User: I want to learn what makes a small binder better against one target, a carbonic anhydrase from Pseudomonadota. How does the starting design sit on it? Here are the two chains.
Target sequence: MDFLETVLQRNAEFADNDFAAELKIIPSQKTMIIGCVDPRVDPMDVLKLAPGEAAVIRNVGGRVNPALLETMAILRTVSKVGGNEVGQGWNLIVLHHTDCGISGCYHQAPELLARHMGVAEEHLAALEIDDPYKAVAVDVAALKANPRLPGGFKVSGLVYDVKTGRIDTVVPAQLLRTE
Starting binder: NEYEKELIQYAMYAAPIQMDWAYKSYVKEGGEKEDLKEDIRQIYKYLLEEFDKDLTEKTKKELREAVDEYLNSELNEEDSEKFIKRLFEIIKRN

Co-folded model of the target and the binder:
Amino acid sequence: MDFLETVLQRNAEFADNDFAAELKIIPSQKTMIIGCVDPRVDPMDVLKLAPGEAAVIRNVGGRVNPALLETMAILRTVSKVGGNEVGQGWNLIVLHHTDCGISGCYHQAPELLARHMGVAEEHLAALEIDDPYKAVAVDVAALKANPRLPGGFKVSGLVYDVKTGRIDTVVPAQLLRTE
Amino acid sequence: NEYEKELIQYAMYAAPIQMDWAYKSYVKEGGEKEDLKEDIRQIYKYLLEEFDKDLTEKTKKELREAVDEYLNSELNEEDSEKFIKRLFEIIKRN
Repeated sequence: MDFLETVLQRNAEFADNDFAAELKIIPSQKTMIIGCVDPRVDPMDVLKLAPGEAAVIRNVGGRVNPALLETMAILRTVSKVGGNEVGQGWNLIVLHHTDCGISGCYHQAPELLARHMGVAEEHLAALEIDDPYKAVAVDVAALKANPRLPGGFKVSGLVYDVKTGRIDTVVPAQLLRTE
Repeated sequence: NEYEKELIQYAMYAAPIQMDWAYKSYVKEGGEKEDLKEDIRQIYKYLLEEFDKDLTEKTKKELREAVDEYLNSELNEEDSEKFIKRLFEIIKRN
């Protein structure tokens, strides 16, 4: 059976058995999670999220970059149209992981990765591409430094270890600007 | 401890990274020079306030000089590339 056919059959079972008609567009836990596309580290799975609890955004590396910041700006705009303010009282969680494939891109195609990160190639080293523990601190700092993010987010940086399944808190939750 | 100090140093690199992103956004969107300058000032203020205890007085002086020079420049691609490179070096030497 074609895998597309398989997932459509699974969706039929989901619709019959697990579908929750009452989920809202605004996450019930006021939480936004940024994670990697790596299939071993799906935030829904490794954090045991229930449907509708968080907005999850995934990219290569779980990195804060210009594309992520633009996505966040769009989500804030859409939420405002619906009468909701993203920021005050929200959790913003950056989730990196060990053994990330972003390292392969860094070493094989650094120019491509520089475009992904929005920096000159000579500055990629400052992003600690090969070290998720330092990288998540860089990314949390980038969120904190961004003058266009609203105050009131509780920002944290986590690293998931693919060898143990455990999460380390690298940057404990910190309140972004109170104004 | 040494681990925490290392994390703080890498976190300081967020400032020149954000400034580089602000410049690229300004170029892409065709914004006004004053909007870019305001972004640079806010990021610079964040760097000084967040890392006040971690930045040496020499580093603070060098950062001020670099930012003032850039804000008074033509804010073209050459000026911006030179500025960002200078900031990374100043922070690296901190």

Expert: The binder is a 94-residue helical minibinder, and its first helix does most of the work. Along that helix, Glu6 pairs with the target's Lys134, Ala14 lies against the target's Ala141 and Ala142, and Ile17 reaches Leu127. Further along, Trp21 fills a pocket around the target's Pro66, Leu69 and Gly118. Helix 2 adds a second patch: Asp39 forms a salt bridge with the target's Arg148, Tyr46 covers Lys144 and Ala145, and Glu50 pairs with Lys144. From helix 4, Phe88 touches the target's His123 and Ala126. Everything said here about structure or binding comes from computer prediction, and none of it has been measured. Each mutant is compared with the working design, the best one so far.

User: Start with D20N/F88L. Asp20, on helix 1, only grazes the target's Gly118, Val119 and Ala120, while Phe88 packs against His123 and Ala126. Is this mutant predicted to improve or worsen binding to the target?

Expert: Neither; the prediction is neutral, so the working design is unchanged. Leu88 keeps His123 but loses Ala126. Asn20 gains a hydrogen bond to the backbone of the target's Gly118, while the binder's Lys24 loses its own bond there. Those changes may offset each other, though the pair can't show what either replacement does alone.

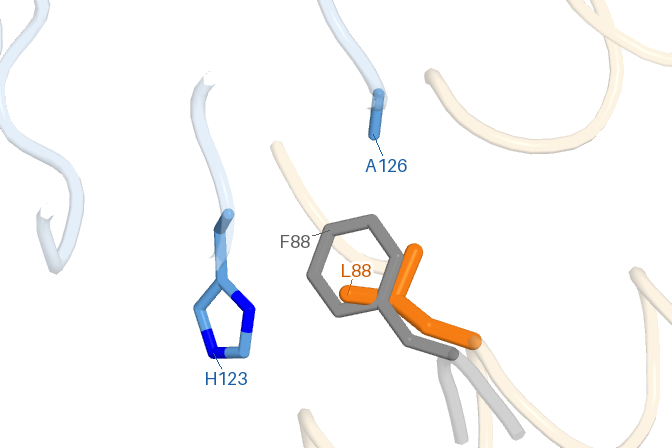
F88L, with the old side chain in gray, the new one in orange and the target's His123 and Ala126 in blue. Each close-up shows one of several predicted models, with close polar atoms joined by dashes; the text follows the consensus of the predictions, so the two can differ.

User: Keep Phe88 in view, still against His123 and Ala126. Will F88W let the binder engage the target more strongly, by prediction?

Expert: No, about as strongly, according to the model, and Phe88 stays. Trp88 keeps both contacts and adds a hydrogen bond to the target's His123. Elsewhere, Glu6 and Ala14 each give up some packing, and Ile17 trades Leu127 for Val119. A larger aromatic seems tolerated here, with the new bond perhaps balanced by those losses.

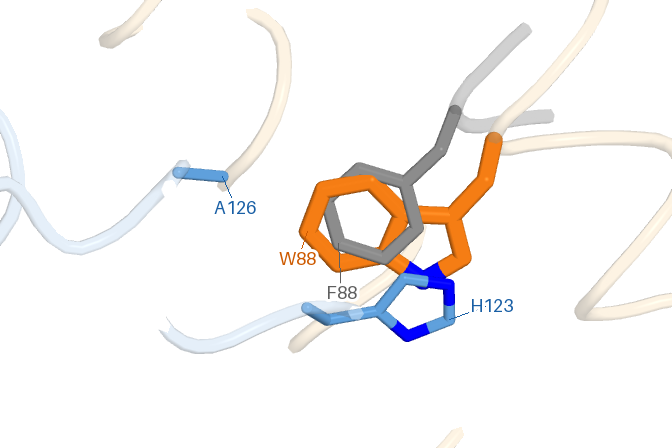
F88W beside the target's His123 and Ala126.

User: Now L7Q/Q18Y, both on helix 1. Leu7 packs on the target's Lys134. Gln18 hydrogen-bonds to the backbone of Ala142 and touches Ala142, Ala145 and Asn146. True or false: with this mutant, the binder is no longer predicted to bind as well as the working design.

Expert: True; it is predicted to bind far less well, and neither replacement is kept. The model doesn't place this mutant reliably, so there are no new contacts to interpret. Putting a polar side chain at 7 and a bulky ring at 18 may both disturb a closely packed helix, but the two can't be separated.

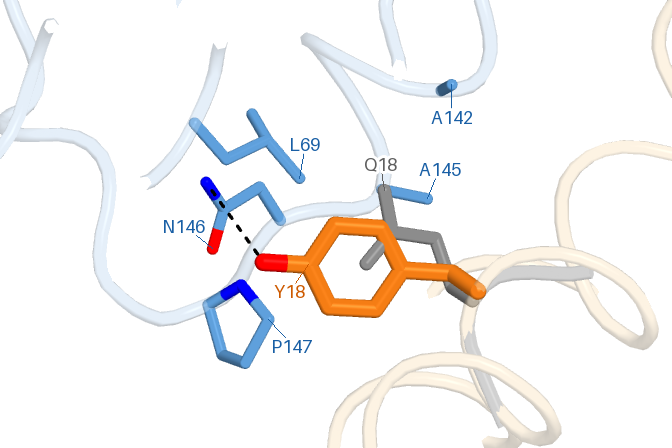
Q18Y near the target's Leu69, Ala142, Ala145, Asn146 and Pro147.

User: Next is A14R/K85Q. Ala14 lies flat against the target's Ala141 and Ala142, and Lys85, on helix 4, only skims Glu122 and His123. Does the prediction say binding improves or worsens?

Expert: It worsens by a large margin, so Ala14 and Lys85 remain. Again, the modelled position is too uncertain to read. A long, charged arginine where a small alanine sat against other alanines is a plausible cause, but K85Q came along with it and can't be ruled out.

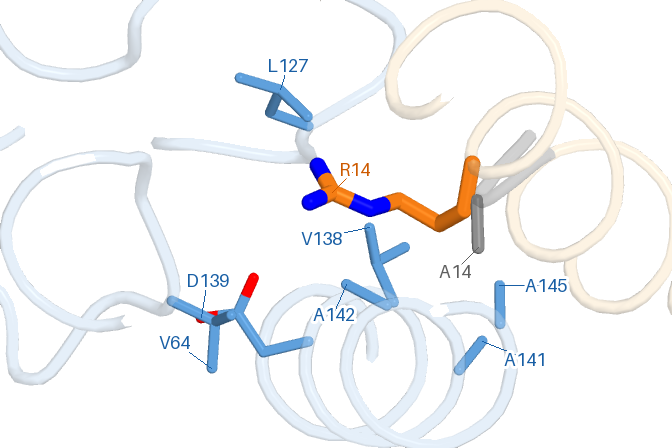
A14R near the target's Val64, Leu127, Val138, Asp139, Ala141, Ala142 and Ala145.

User: Toward the end of helix 1, the side chain of Lys24 hydrogen-bonds to the backbone of the target's Gly118. Will K24Y let the binder engage the target more strongly in the model?

Expert: No, less strongly, by a clear predicted step, and Lys24 stays. Tyr24 makes no lasting contact with the target. The likely cost is the lost hold on Gly118, which the tyrosine doesn't replace.

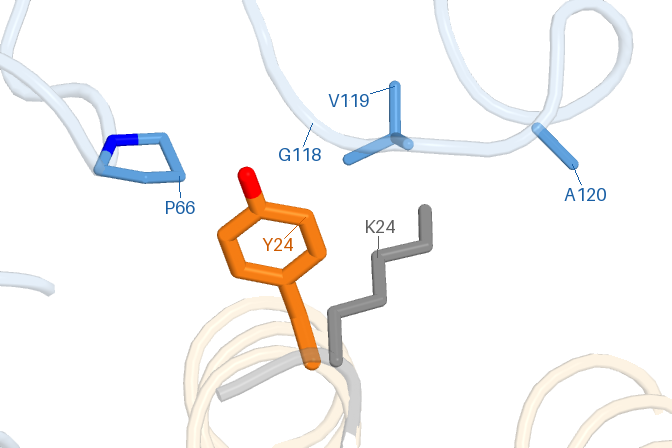
K24Y near the target's Pro66, Gly118, Val119 and Ala120.

User: On helix 2, Asp39 packs on the target's Pro147 and forms a salt bridge with Arg148. True or false: with D39E, the binder is no longer predicted to bind as well as the working design.

Expert: False; it is expected to bind just as well, though not better, so Asp39 is kept. Glu39 holds both contacts, and the binder's Ser25 and Glu29 also reach Arg148. Keeping the negative charge probably explains why so little changes. The extra contacts bring no predicted gain.

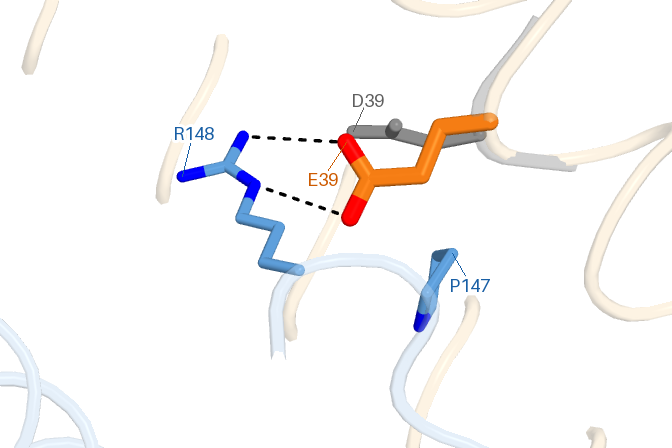
D39E beside the target's Pro147 and Arg148.

User: Back on helix 1, Glu6 both packs on the target's Lys134 and pairs with its charge. Is E6L predicted to improve binding or worsen it?

Expert: It worsens it, plainly though not drastically, and Glu6 stays. Leu6 still packs on Lys134, but the salt bridge is gone. A greasy side chain can cover a lysine but can't answer its charge, which is the likely reason.

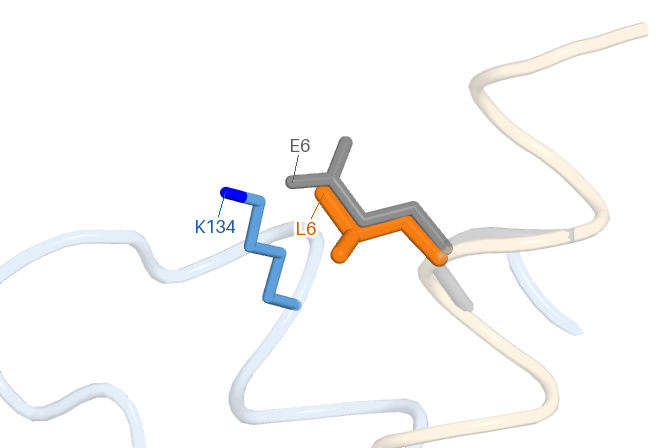
E6L beside the target's Lys134.

User: What about Tyr46 on helix 2, which covers the target's Lys144 and Ala145? Will Y46D let the binder engage the target more strongly, as modelled?

Expert: No, far less strongly by prediction, so the tyrosine remains. The mutant's placement isn't dependable enough to list contacts. Aspartate could in principle attract Lys144, so charge alone doesn't account for the drop. It is much smaller than tyrosine, though, and lost coverage is a reasonable guess.

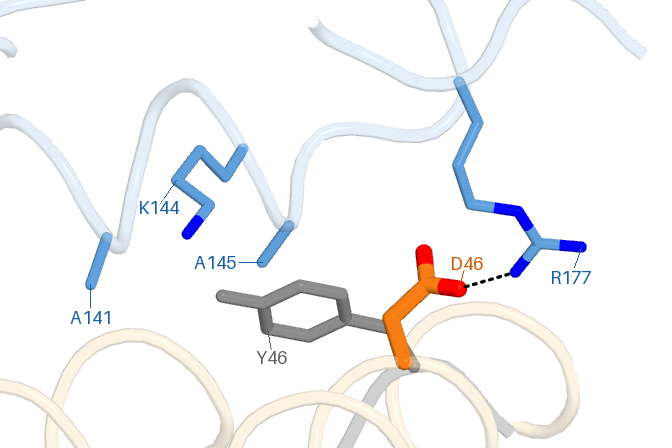
Y46D near the target's Ala141, Lys144, Ala145 and Arg177.

User: Now A11M/K53E. Ala11, on helix 1, just brushes the target's Ala137 and Ala141, and Lys53, on helix 2, has no steady contact with the target. True or false: with this mutant, the binder is no longer predicted to bind as well as the working design.

Expert: False; it is predicted to bind better, so both replacements join the working design. Met11 now packs on Ala137 and Ala141, while Glu53 touches the target no more than Lys53 did. Tyr3 also gains packing on Lys134, and Ile17 on Val119. The added nonpolar surface at 11 is the visible candidate, but K53E was never tested apart from it.

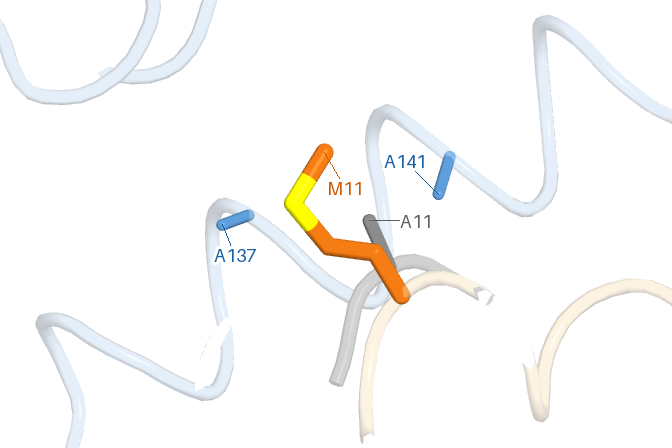
A11M beside the target's Ala137 and Ala141.

User: With those two in place, return to Tyr46, still on Lys144 and Ala145. Does Y46R improve or worsen the predicted binding?

Expert: Neither; it comes out level, and Tyr46 stays. Arg46 packs on the target's Ala145 and Arg177 and hydrogen-bonds to the backbone of Asn146. In exchange, Ala14, Gln18 and Trp21 each lose a contact. Unlike aspartate, arginine is long enough to keep covering this patch, which may be why it is tolerated.

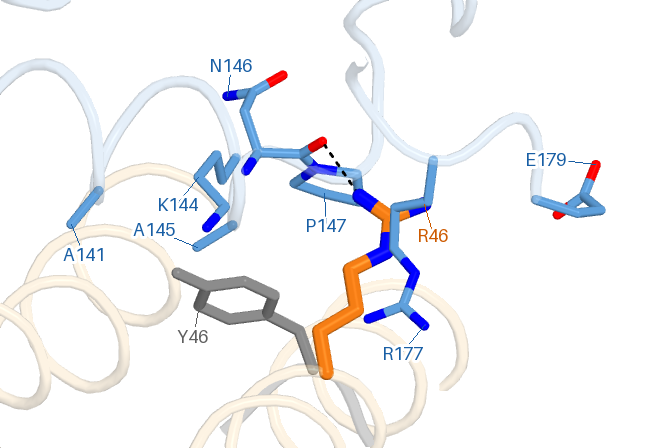
Y46R near the target's Ala141, Lys144, Ala145, Asn146, Pro147, Arg177 and Glu179.

User: Next, I17F/F88S. Ile17 packs on the target's Val119 and Leu127, and Phe88 on His123 and Ala126. Will this mutant engage the target more strongly, by prediction?

Expert: No, far less strongly, so neither replacement is carried forward. Phe17 keeps both of its contacts, but Ser88 is left only grazing His123. Tyr3 and Tyr10 lose packing too. The small, polar serine gives up nonpolar surface that both leucine and tryptophan supplied at 88, so it is the likelier culprit, though the pairing leaves that unproven.

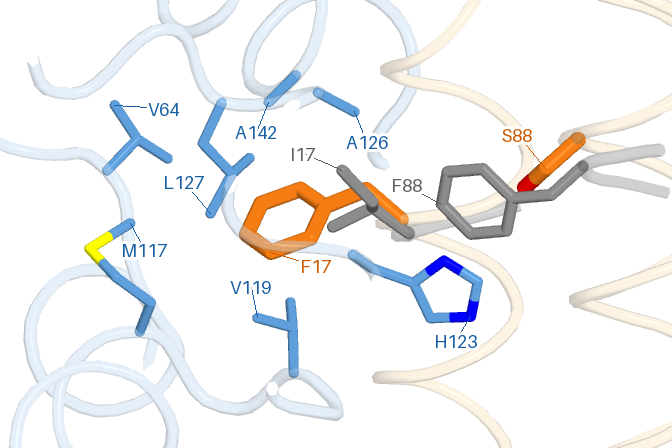
I17F and F88S near the target's Val64, Met117, Val119, His123, Ala126, Leu127 and Ala142.

User: Now L7Y/A14Y. Leu7 packs on the target's Lys134 and Ala137, and Ala14 on Ala141 and Ala142. True or false: with this mutant, the binder is no longer predicted to bind as well as the working design.

Expert: True; the predicted loss is large, and both original residues stay. The model gives no trustworthy placement here either. Two bulky rings on the face that meets the target's alanines may simply not fit, but which one does the harm is unknown.

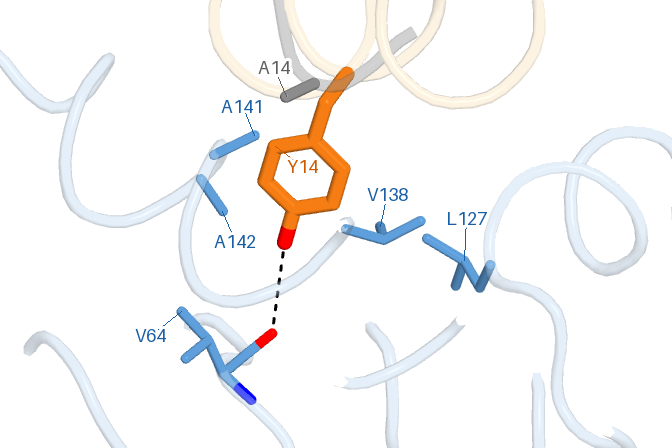
A14Y near the target's Val64, Leu127, Val138, Ala141 and Ala142.

User: Lys24 again, with its hydrogen bond to the backbone of the target's Gly118. Would K24L improve or worsen binding, according to the prediction?

Expert: Neither; it looks neutral, and Lys24 is retained. Leu24 loses the hydrogen bond but packs on Gly118. Tyrosine lost touch with that glycine and did worse, so contact there may matter more than the particular bond.

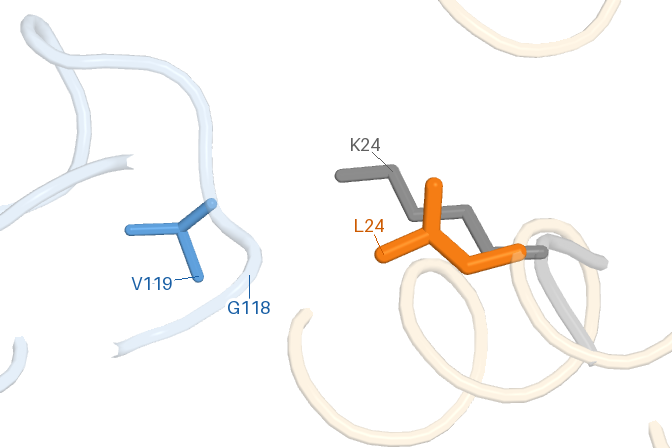
K24L beside the target's Gly118 and Val119.

User: On helix 2, Glu50 forms a salt bridge with the target's Lys144. Will E50V let the binder engage the target more strongly in the prediction?

Expert: No, less strongly, by a plain margin, so Glu50 stays. Val50 has no steady contact with the target, and Tyr3, Ile17 and Gln18 each lose one as well. An uncharged valine can't pair with Lys144, which probably accounts for at least part of the drop.

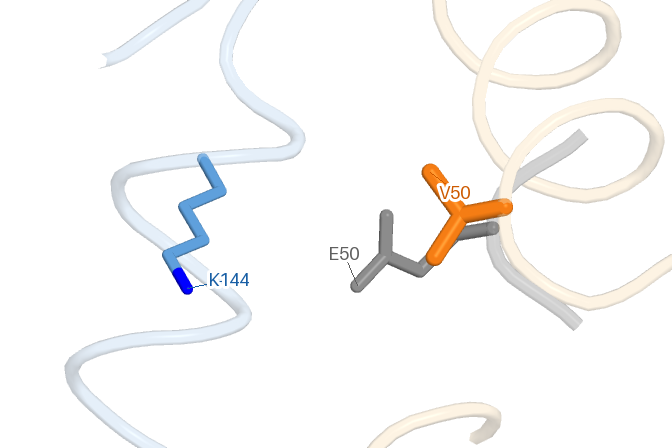
E50V beside the target's Lys144.

User: Trp21 packs on the target's Val64, Asn65, Pro66, Leu69 and Gly118, and hydrogen-bonds to the backbone of Met117 and Gly118. True or false: with W21Y, the binder is no longer predicted to bind as well as the working design.

Expert: False; it is predicted to bind better, and Tyr21 enters the working design. Oddly, the contacts shrink: Tyr21 lets go of Val64 and the bond to Gly118, and Gln18 loses its bond to the backbone of Ala142. The ring still packs on Asn65, Pro66, Leu69 and Gly118 and keeps the bond to Met117. A smaller aromatic may suit the pocket, but the contacts don't explain the gain.

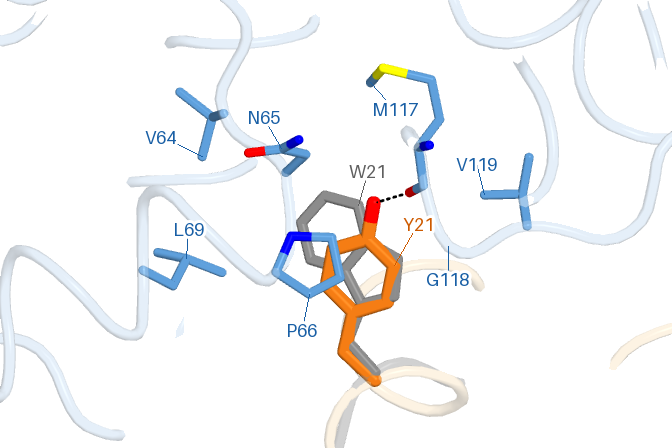
W21Y near the target's Val64, Asn65, Pro66, Leu69, Met117, Gly118 and Val119.

User: In this version, Tyr10 on helix 1 packs on the target's Ala126 and Glu128. Is Y10D predicted to improve or worsen binding?

Expert: It improves it, by a large predicted margin, so Asp10 is carried forward. The contacts don't show why. Asp10 still touches Ala126 and Glu128, but its negative charge sits close to that glutamate's, which should count against it, and Ile17 loses Leu127. The size of the gain is best treated as unexplained.

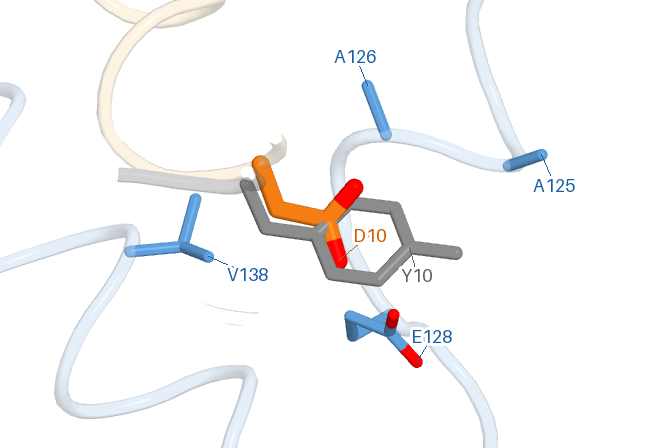
Y10D near the target's Ala125, Ala126, Glu128 and Val138.

User: And Met11, now packed on the target's Ala137 and Ala141? Will M11L let the binder engage the target more strongly, by prediction?

Expert: No, about as strongly, so Met11 stays. Leu11 keeps both alanines and adds Val138. Ile17 picks up Leu127 and Gln18 picks up Asn146, while Leu7 loses Ala137. Both side chains are nonpolar and similar in size, which fits the even result.

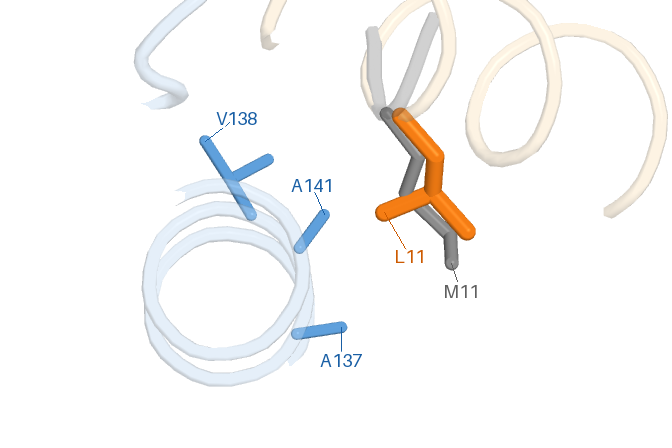
M11L beside the target's Ala137, Val138 and Ala141.

User: So which design ends up ahead?

Expert: The one carrying Y10D/A11M/W21Y/K53E, which is predicted to bind far better than the starting design.
Final binder: NEYEKELIQDMMYAAPIQMDYAYKSYVKEGGEKEDLKEDIRQIYKYLLEEFDEDLTEKTKKELREAVDEYLNSELNEEDSEKFIKRLFEIIKRN

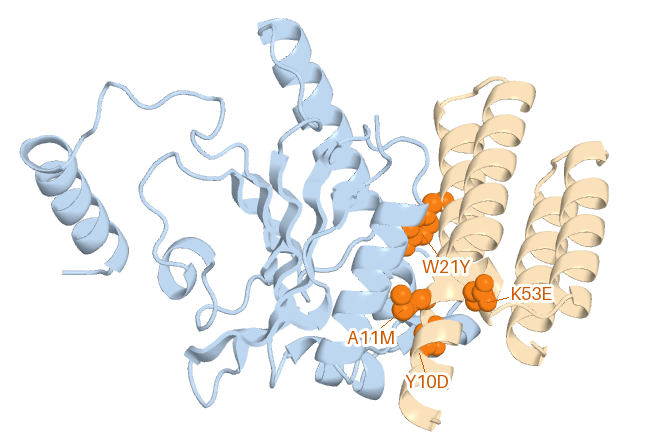
The whole final complex, with the target in pale blue, the binder in pale orange and the side chains that differ from the start shown as orange spheres.

User: What does this target want from a binder, then?

Expert: The predictions favor a first helix that lies close along the target's alanine-rich surface. Position 11 does well with a medium nonpolar side chain, methionine or leucine, against Ala137 and Ala141. Leu7, Ala14 and Gln18 are best left alone: every mutant that changed them fared far worse, though always with two replacements at once. Bulk or charge at 14 looks especially risky.

At position 21, an aromatic side chain suits the pocket around Pro66, Leu69 and Gly118, with tyrosine favored over tryptophan. Position 24 should keep touching Gly118, as lysine or leucine does and tyrosine doesn't. Aspartate is strongly favored over tyrosine at 10, but with Glu128 so near, that is a result to note rather than a rule to generalize.

Charge matters at the edges. Acidic residues at 6 and 50 answer Lys134 and Lys144, and losing either one is predicted to hurt. At 39, aspartate or glutamate serves equally well opposite Arg148. Position 46 needs reach, which tyrosine and arginine have and aspartate lacks. Position 88 accepts phenylalanine, tryptophan and probably leucine near His123, while a small polar serine is best avoided, with the caution that it was tried only alongside I17F.